# Substitutions in a nanobody designed against a Rieske domain-containing protein

The target is a Rieske domain-containing protein from Ignavibacteria.

Target sequence: MSDSQFFFICNVADLVEGKGKRFIINDCDVAVFRLNEEISVLSNICPHQKAAIIYDGIIEENKIICPAHSWEFNIKTGCYQDGRHGLDSFEVKVQDGKVFAKIFRKEINW

Starting nanobody, numbered sequentially along the chain: QVQLQESGGGLVQAGGSLRLSCAASGITSDVNHQAWYRQTPGKQRERIAIIFRSGFTNYVDSVKGRFTISRDDAKNTMYLQMNSLIPEDTAVYYCNLYVLEPISLTKFWGRGTQVTVSS

Computed backbone of the complex, before any changes:
Amino acid sequence: MSDSQFFFICNVADLVEGKGKRFIINDCDVAVFRLNEEISVLSNICPHQKAAIIYDGIIEENKIICPAHSWEFNIKTGCYQDGRHGLDSFEVKVQDGKVFAKIFRKEINW
Amino acid sequence: QVQLQESGGGLVQAGGSLRLSCAASGITSDVNHQAWYRQTPGKQRERIAIIFRSGFTNYVDSVKGRFTISRDDAKNTMYLQMNSLIPEDTAVYYCNLYVLEPISLTKFWGRGTQVTVSS
């Protein structure tokens, strides 16, 4: 398992409570959410259509609802409602009002 | 203050159609996602249709193909066209609006309108 470093994403003040925001960090398309003083960083790519739309999803009861097909993902883990892996979830650190996350790059494997 | 008022409900025969409207007033910030929910006695509200800020729409399976959500941004009004109604569609219908405020994306609810589908 490679050691991933924390990448700066944004200031906490850049995030609106209850809404996602899209960033490209370390060549990854990610969606960042601020909810109830917690910040989550997930892949922005919806697995069903490979569309970069998770940031535009709505939040209900700690779940993110994808706009395309209303699939639900846990906002902290990225998992489907049945517990299967759905969206990659990245470890988050907040320091001095700044948001960082361990964002691993997708690698091409032959 | 954001206020939502549904209209267009009522009694209709099975197989018929209704068009619900949701007029929003007091909007001082950007309107975001918009949705319709419905609730039958003793059950939790169910989101049946949503139009995301991006324009994507989604529906629960029980209404897909029969109901259409739309909006008129100039009038701050959202619509639900309901076709091929069946008795199981009988419920109170609520409109729901997300407003992007400076520090939060806030939800607002209408008071609801009754739809009754007779067999």
């Amino acid at each position: 398992m490679s050691d991933s470093q924390f990448f700066f994403i944004c200031n906490v003040a850049d995030l609106v409570e209850g809404k996602g925001k899209r960033f490209i960090i370390n060549d990854c398309d990610v969606a960042v959410f601020r909810l109830n003083e917690e910040i989550s960083v997930l892949s922005n790519i919806c697995p069903h259509q490979k569309a970069a739309i998770i940031y535009d999803g709505i939040i209900e009861e700690n779940k993110i609802i994808c706009p395309a097909h209303s699939w639900e993902f846990n906002i902290k883990t990225g998992c489907y409602q049945d517990g299967r892996h759905g969206l990659d979830s990245f470890e988050v650190k907040v320091q001095d009002g700044k948001v960082f996350a361990k964002i691993f790059r997708k690698e091409i494997n032959w | 203050q954001v206020q939502l008022q549904e209209s267009g409900g009522g009694l209709v025969q099975a197989g018929g159609s209704l068009r619900l409207s949701c007029a929003a007033s007091g909007i001082t910030s950007d309107v975001n996602h918009q949705a319709w929910y419905r609730q039958t006695p003793g059950k939790q509200r169910e989101r049946i249709a949503i139009i995301f800020r991006s324009g994507f729409t989604n529906y629960v399976d029980s209404v897909k193909g029969r109901f259409t959500i739309s909006r008129d941004d100039a009038k701050n009004t959202m619509y639900l066209q309901m076709n091929s109604l069946i008795p199981e569609d009988t419920a109170v219908y609520y409109c729901n609006l997300y407003v992007l405020e400076p520090i939060s994306l806030t939800k607002f609810w209408g008071r609801g309108t009754q739809v009754t589908v007779s067999s």

All structures and changes in binding come from computational modelling of the interface, not from measurement.

## F52V + F56W

The binder with F52V + F56W is predicted to badly underperform the running best, here the starting design. In that design, CDR2 residue F52 lies against target G57, I58 and P67, and binder F56 against target I53 and P67. The substitutions shrink one of these hydrophobic side chains and enlarge the other. No reliable binding pose emerges, and their effects cannot be separated.

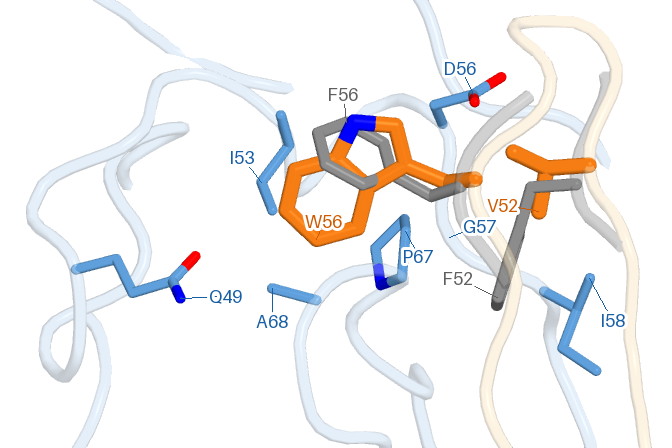
F52V + F56W laid onto the earlier pose near target I53, I58 and P67, with old side chains in gray, new ones in orange and target residues in blue. In every panel, a dashed line is a polar contact in that particular model; some don't hold up in repeat predictions, and the text doesn't count them.

## Y98H + I103V + S104D

Given Y98H + I103V + S104D, the variant is expected to fall far short of the running best. All three positions lie in CDR3: Y98 contacts target I58, I103 pairs its backbone with that of target E17, and S104 rests against E17. The variant has no dependable pose. An aspartate beside that glutamate may be repelled, and histidine offers I58 less surface, but neither explanation is tested alone.

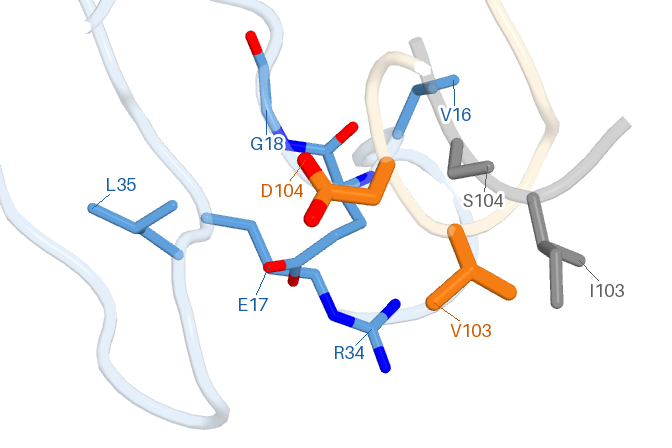
I103V and S104D laid onto the earlier pose beside target V16, E17 and G18.

## F56W + S104R

After F56W + S104R, the binder shows a predicted gain in affinity over the running best. Binder W56 keeps the contacts with target I53 and P67 and extends to A68. Binder R104 lies against target E17, where a positive charge could be favorable, although no salt bridge is modelled. Elsewhere, binder S54 settles against target D56, while binder H33 loses its hydrogen bond to the D56 backbone.

Both substitutions are carried forward. Since W56 is tolerated here, F52V becomes the likelier cause of the first design's loss.

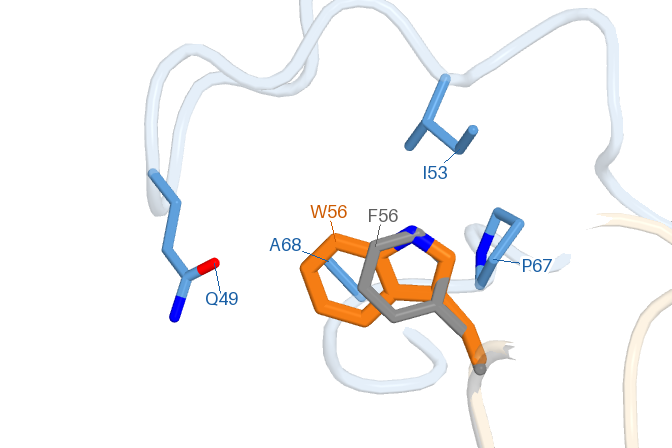
F56W with target Q49, I53, P67 and A68.

## S54G + W56H + E101G

Introduced into this binder, S54G + W56H + E101G is a roughly neutral change for predicted binding. In CDR2, G54 loses the serine's hydrogen bonds to target D56, and H56 keeps target I53 but no longer reaches P67 or A68. CDR3 position 101 only grazes target V16 with either residue. Binder H33 regains its bond to the target D56 backbone, which may offset some of the losses. The running best is unchanged.

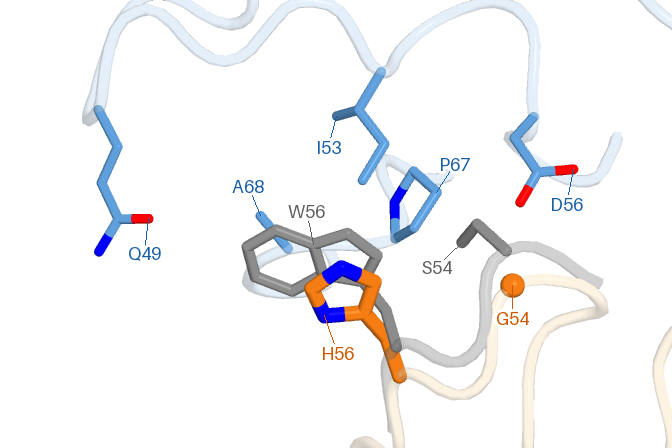
W56H and S54G with target I53, D56, P67 and A68.

## S54A + L105I

For the S54A + L105I variant, predicted binding is much weaker than that of the running best. Alanine removes the binder hydroxyl that bonds to target D56. CDR3 residue L105 pairs its backbone with target E17 and lays its side chain over G18 and K19. Isoleucine branches closer to the backbone and may fit that spot poorly, but the variant cannot be placed reliably enough to tell.

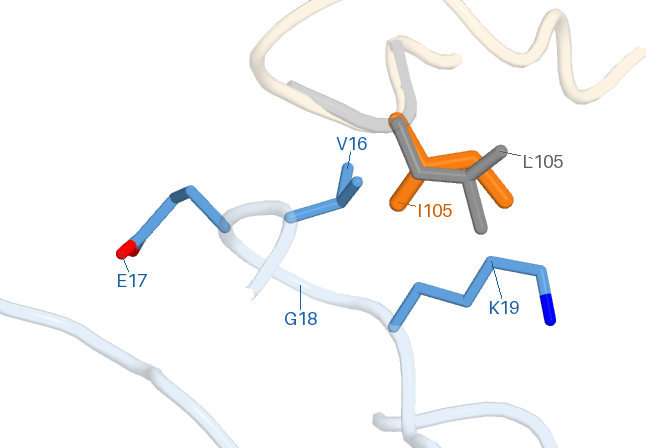
L105I beside target V16, E17, G18 and K19.

## N32G + H33R + Y98T

The binder with N32G + H33R + Y98T is predicted to perform far below the running best. In CDR1, N32 only brushes target K19, whereas H33 contacts target D56 and I58. Binder Y98 also covers I58. Replacing those two rings with a long charged side chain and a short polar one plausibly disrupts the packing around this isoleucine, though no trustworthy pose is available to confirm it.

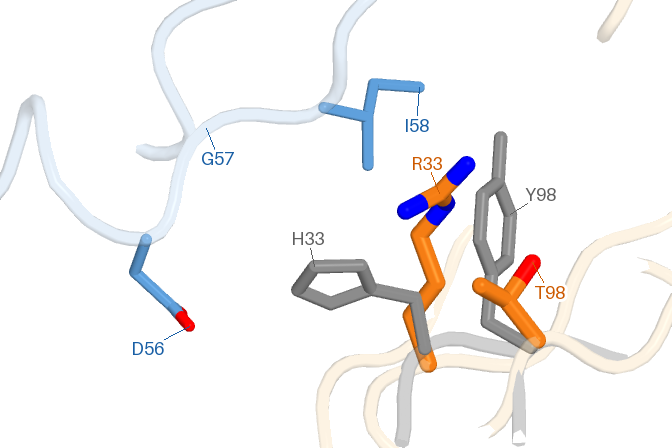
H33R and Y98T laid onto the earlier pose near target D56, G57 and I58.

## F52I + N58Q + R104S

Given F52I + N58Q + R104S, the variant is expected to bind much less well than the running best. The design removes the binder's aromatic ring over target I58 and P67 and returns position 104, beside target E17, to serine. It also lengthens CDR2 residue N58, which hydrogen-bonds to the backbone of target P67 and touches H69. The pose becomes uncertain. Serine 104 supports a pose in the starting design, so the CDR2 substitutions are the stronger suspects.

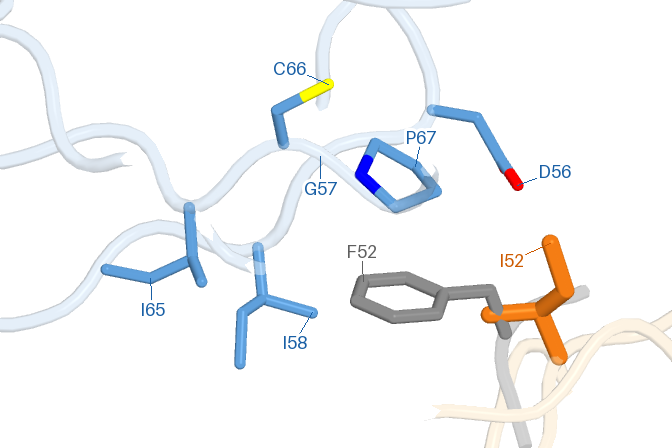
F52I laid onto the earlier pose near target G57, I58 and P67.

## R53S

After R53S, the binder's predicted affinity rises above that of the running best. CDR2 residue R53 makes only glancing contact with target D56 despite their opposite charges, whereas S53 forms a hydrogen bond to it. A short hydroxyl side chain appears better placed for this aspartate than a long, flexible cation. This single substitution accounts for the gain and is carried forward.

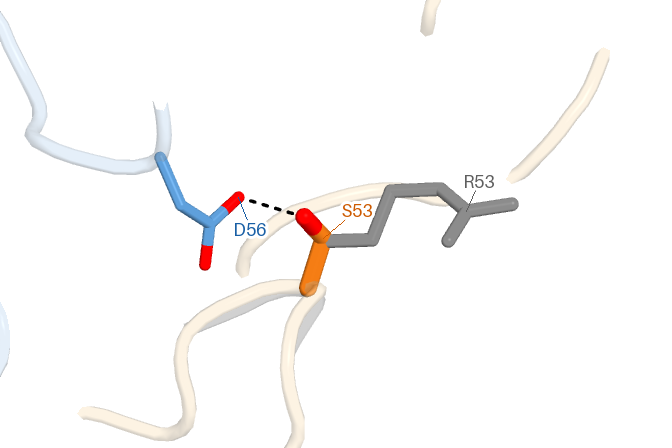
R53S beside target D56.

## F52V

Introduced on its own, F52V is a large setback for predicted binding relative to the running best. Binder V52 still contacts target I58 and P67 and also touches D56, while binder N58 gains a hydrogen bond to the target A68 backbone. However, binder R47 and Y98 lose contact with target I58, and binder W56 loses target P67. The phenylalanine ring therefore seems to seat the surrounding interface in a way that the smaller valine cannot.

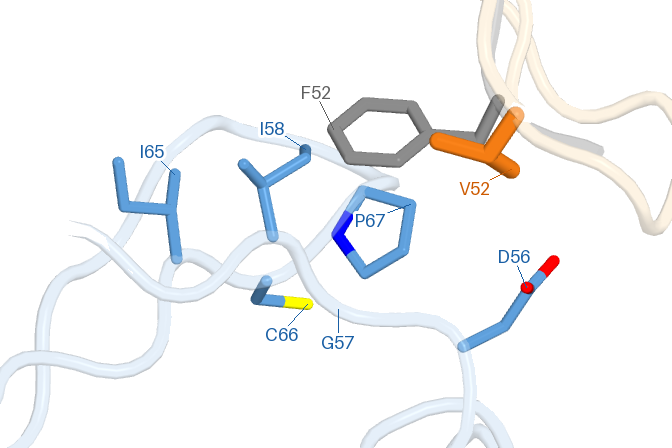
F52V with target D56, G57, I58 and P67.

## I50K

For the I50K variant, computed binding is far weaker than that of the running best. CDR2 residue I50 makes a nonpolar contact with target I58, and the lysine variant yields no credible pose. A likely reason is the cost of burying a charge in the hydrophobic cluster around that target residue.

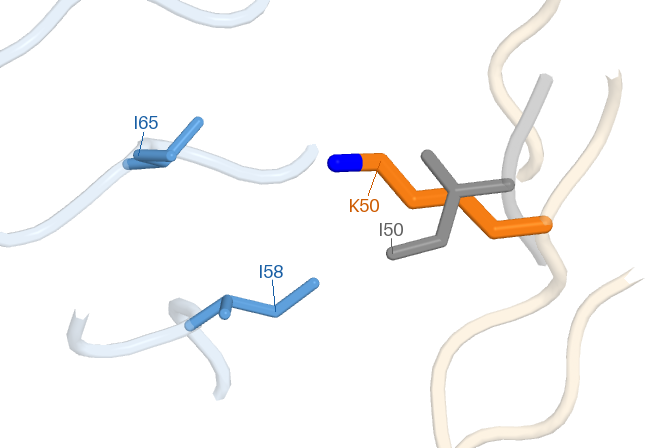
I50K next to target I58 and I65.

## S54A

The binder with S54A is predicted to roughly match the running best. Binder A54 loses the side-chain hydrogen bond to target D56 but stays against it and keeps the bond made through its own backbone. Binder S53 switches from a side-chain bond with D56 to a backbone one. The hydroxyl at position 54 thus appears dispensable, which points to L105I as the source of the loss in S54A + L105I. The running best keeps S54.

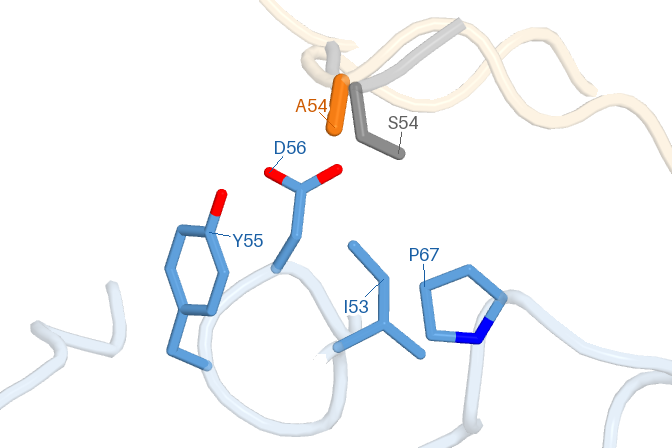
S54A with target I53, Y55, D56 and P67.

## N32L + S53A + L105I

Given N32L + S53A + L105I, the variant is expected to trail the running best by a wide margin. Binder position 32 is only marginally in contact with target K19, but S53A removes a hydroxyl that bonds to target D56, and L105I reshapes the side chain over target G18 and K19. No pose is well supported. The result fits the suspicion about I105 without isolating it.

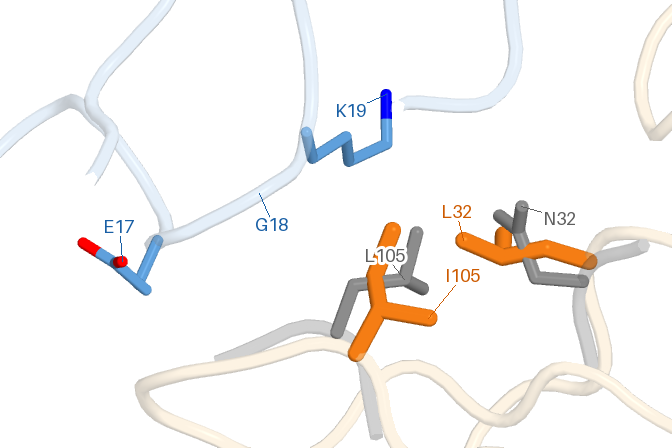
L105I and N32L near target E17, G18 and K19.

## F52G + L105I

After F52G + L105I, the binder shows a large predicted loss in affinity relative to the running best, and its placement is unresolved. Glycine removes the entire binder side chain that covers target I58 and P67, while I105 again alters the CDR3 contact at target G18 and K19. Given the result for F52V, losing the ring could be sufficient.

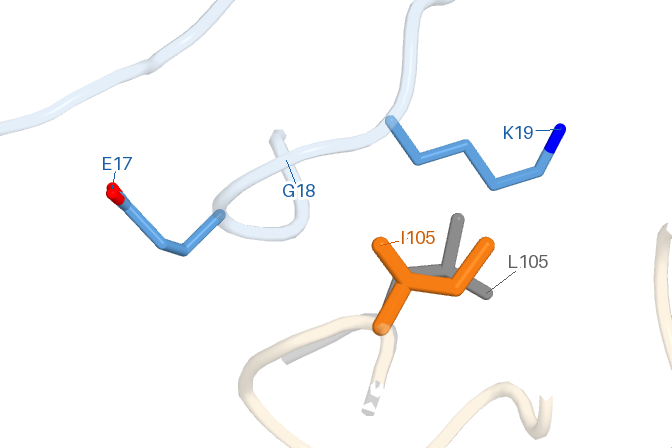
L105I against target E17, G18 and K19.

## S54I + W56I + T106S

Introduced into this binder, S54I + W56I + T106S is a predicted improvement on the running best. Binder I54 gives up the side-chain hydrogen bond to target D56, keeps the backbone one, and adds a nonpolar contact with target I53. Binder I56 retains target I53 and P67 but not A68, and binder S53 adds a backbone bond to target D56. CDR3 position 106 has no persistent target contact before or after.

The paired isoleucines may cover target I53 more effectively, although no substitution is isolated. All three are carried forward.

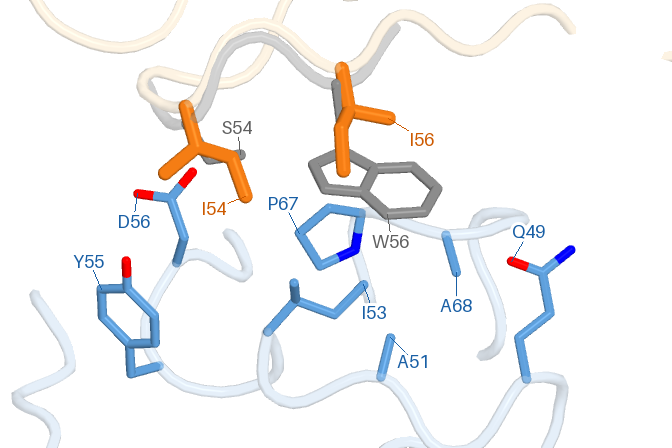
S54I and W56I with target I53, D56, P67 and A68.

## H33R + F52T

For the H33R + F52T variant, modelled binding is much weaker than that of the running best. Binder H33 lies against target D56 and I58, and binder F52 against target I58 and P67. Arginine might in principle pair with the aspartate, but no convincing pose forms. Placing a charge and a small polar group beside target I58 probably undermines its nonpolar surroundings.

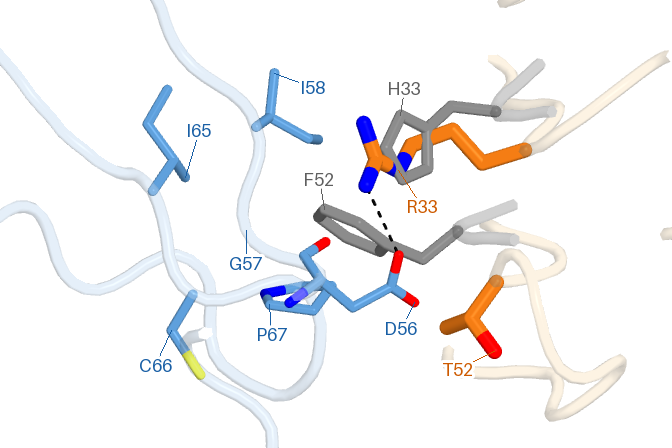
H33R and F52T near target D56, I58 and P67.

## F52L + I54K + L105I

The binder with F52L + I54K + L105I is predicted to lag far behind the running best. Leucine keeps binder position 52 hydrophobic but lacks the flat ring, lysine brings a charge to the contact with target I53 and D56, and I105 changes the branching over target G18 and K19. With no reliable pose and several plausible liabilities, the loss cannot be assigned to one substitution.

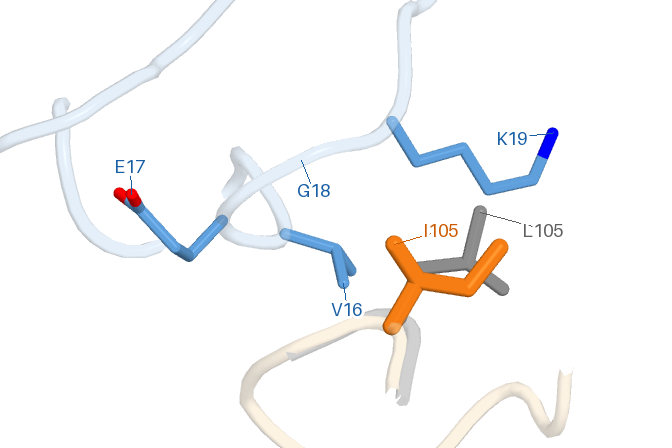
L105I with target V16, E17, G18 and K19.

## L100Y + L105P

Given L100Y + L105P, the variant is expected to fall well short of the running best. CDR3 residue L100 contacts target V16 and K19, where tyrosine may be too bulky. Proline has no backbone amide hydrogen and restricts the chain, so it could disturb the pairing of binder position 105 with target E17. Both explanations remain tentative because the pose is undetermined.

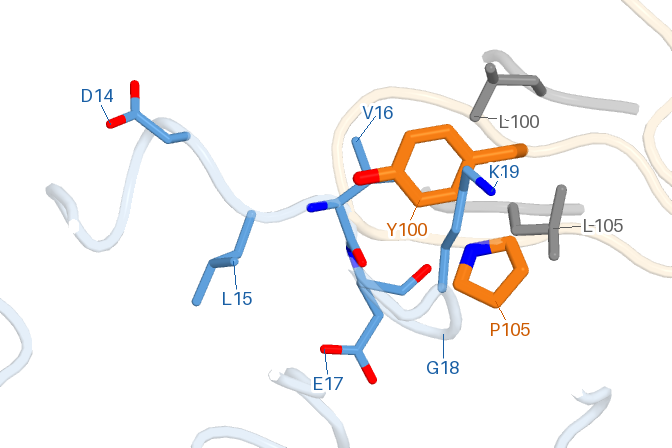
L105P and L100Y laid onto the earlier pose near target V16, E17, G18 and K19.

## I54S + I103L

After I54S + I103L, the binder shows a predicted loss in affinity relative to the running best. Binder S54 recovers its side-chain hydrogen bond to target D56 but loses contact with target I53, and binder S53 loses its backbone bond to D56. Binder L103 preserves the backbone pairing with target E17. The contact changes lie in CDR2, suggesting that I54 contributes more than the serine does, though an effect of L103 is not excluded.

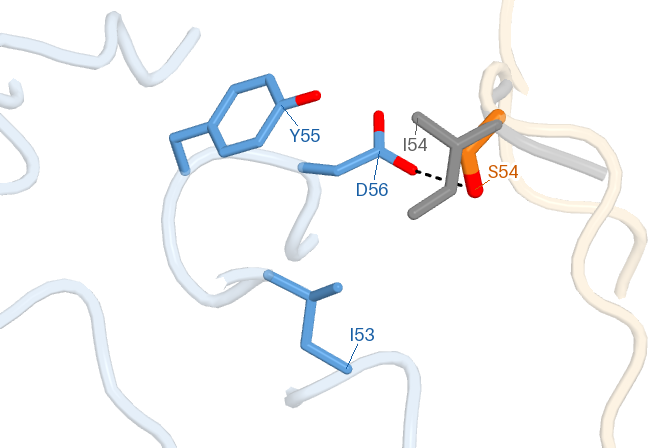
I54S with target I53, Y55 and D56.

## I54M + I56L + L100M

Introduced into this binder, I54M + I56L + L100M is a setback for predicted binding relative to the running best. Binder M54 keeps the contacts with target I53 and D56 and extends to P67, while binder L56 keeps target P67 but loses I53. Binder M100 contacts target V16 and K19 as leucine did. These similar contacts explain the loss only partly, and the greater flexibility of methionine may contribute.

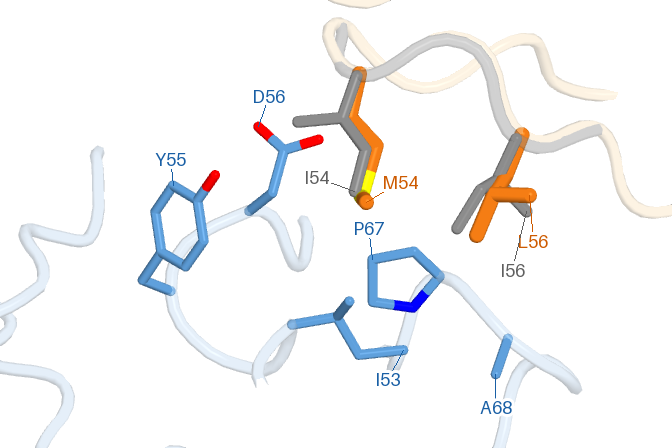
I54M and I56L with target I53, D56 and P67.

## The best design and what the predictions favor

The best design overall carries R53S + S54I + F56I + S104R + T106S. Its predicted binding is far stronger than that of the starting design, and its interface is modelled with moderate confidence.

Final sequence: QVQLQESGGGLVQAGGSLRLSCAASGITSDVNHQAWYRQTPGKQRERIAIIFSIGITNYVDSVKGRFTISRDDAKNTMYLQMNSLIPEDTAVYYCNLYVLEPIRLSKFWGRGTQVTVSS

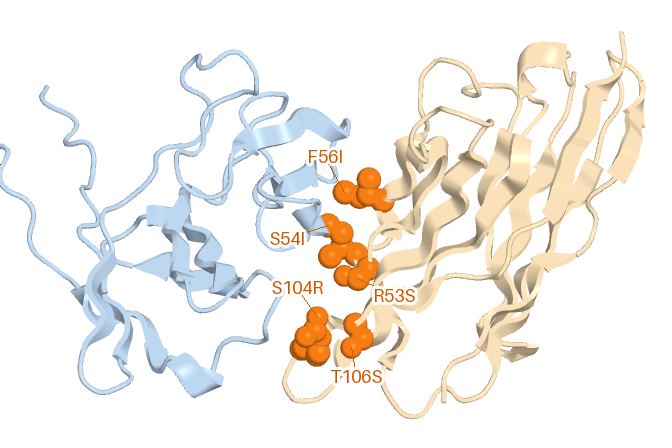
The whole final complex, with the target in pale blue, the binder in pale orange and side chains that differ from the start as orange spheres.

The predictions favor a close-fitting, largely nonpolar cluster around target I58, supplied by binder H33, I50, F52 and Y98. The clearest requirements are phenylalanine at 52 and an uncharged, hydrophobic residue at 50, since F52V and I50K each cause a large predicted loss alone. Framework residue R47 adjoins this cluster and forms a salt bridge with target E60, which also hydrogen-bonds to binder Y37. Neither framework position is varied.

Around target D56, I53 and P67, the favored CDR2 has a small hydrogen-bonding serine at 53 and isoleucines at 54 and 56, with N58 bonding to the target backbone at P67 and A68. Binder positions 54 and 56 tolerate several side chains, but the isoleucine pair appears in the best combination.

Along the target loop from V16 to K19, the predictions favor keeping the backbone pairing of binder positions 103 and 105 with target E17, leucines at 100 and 105, and arginine at 104. They argue against shrinking F52 or placing lysine at 50. Arginine at 33, smaller residues at 98, aspartate at 104 and isoleucine or proline at 105 also look best avoided, although that evidence comes only from combined substitutions.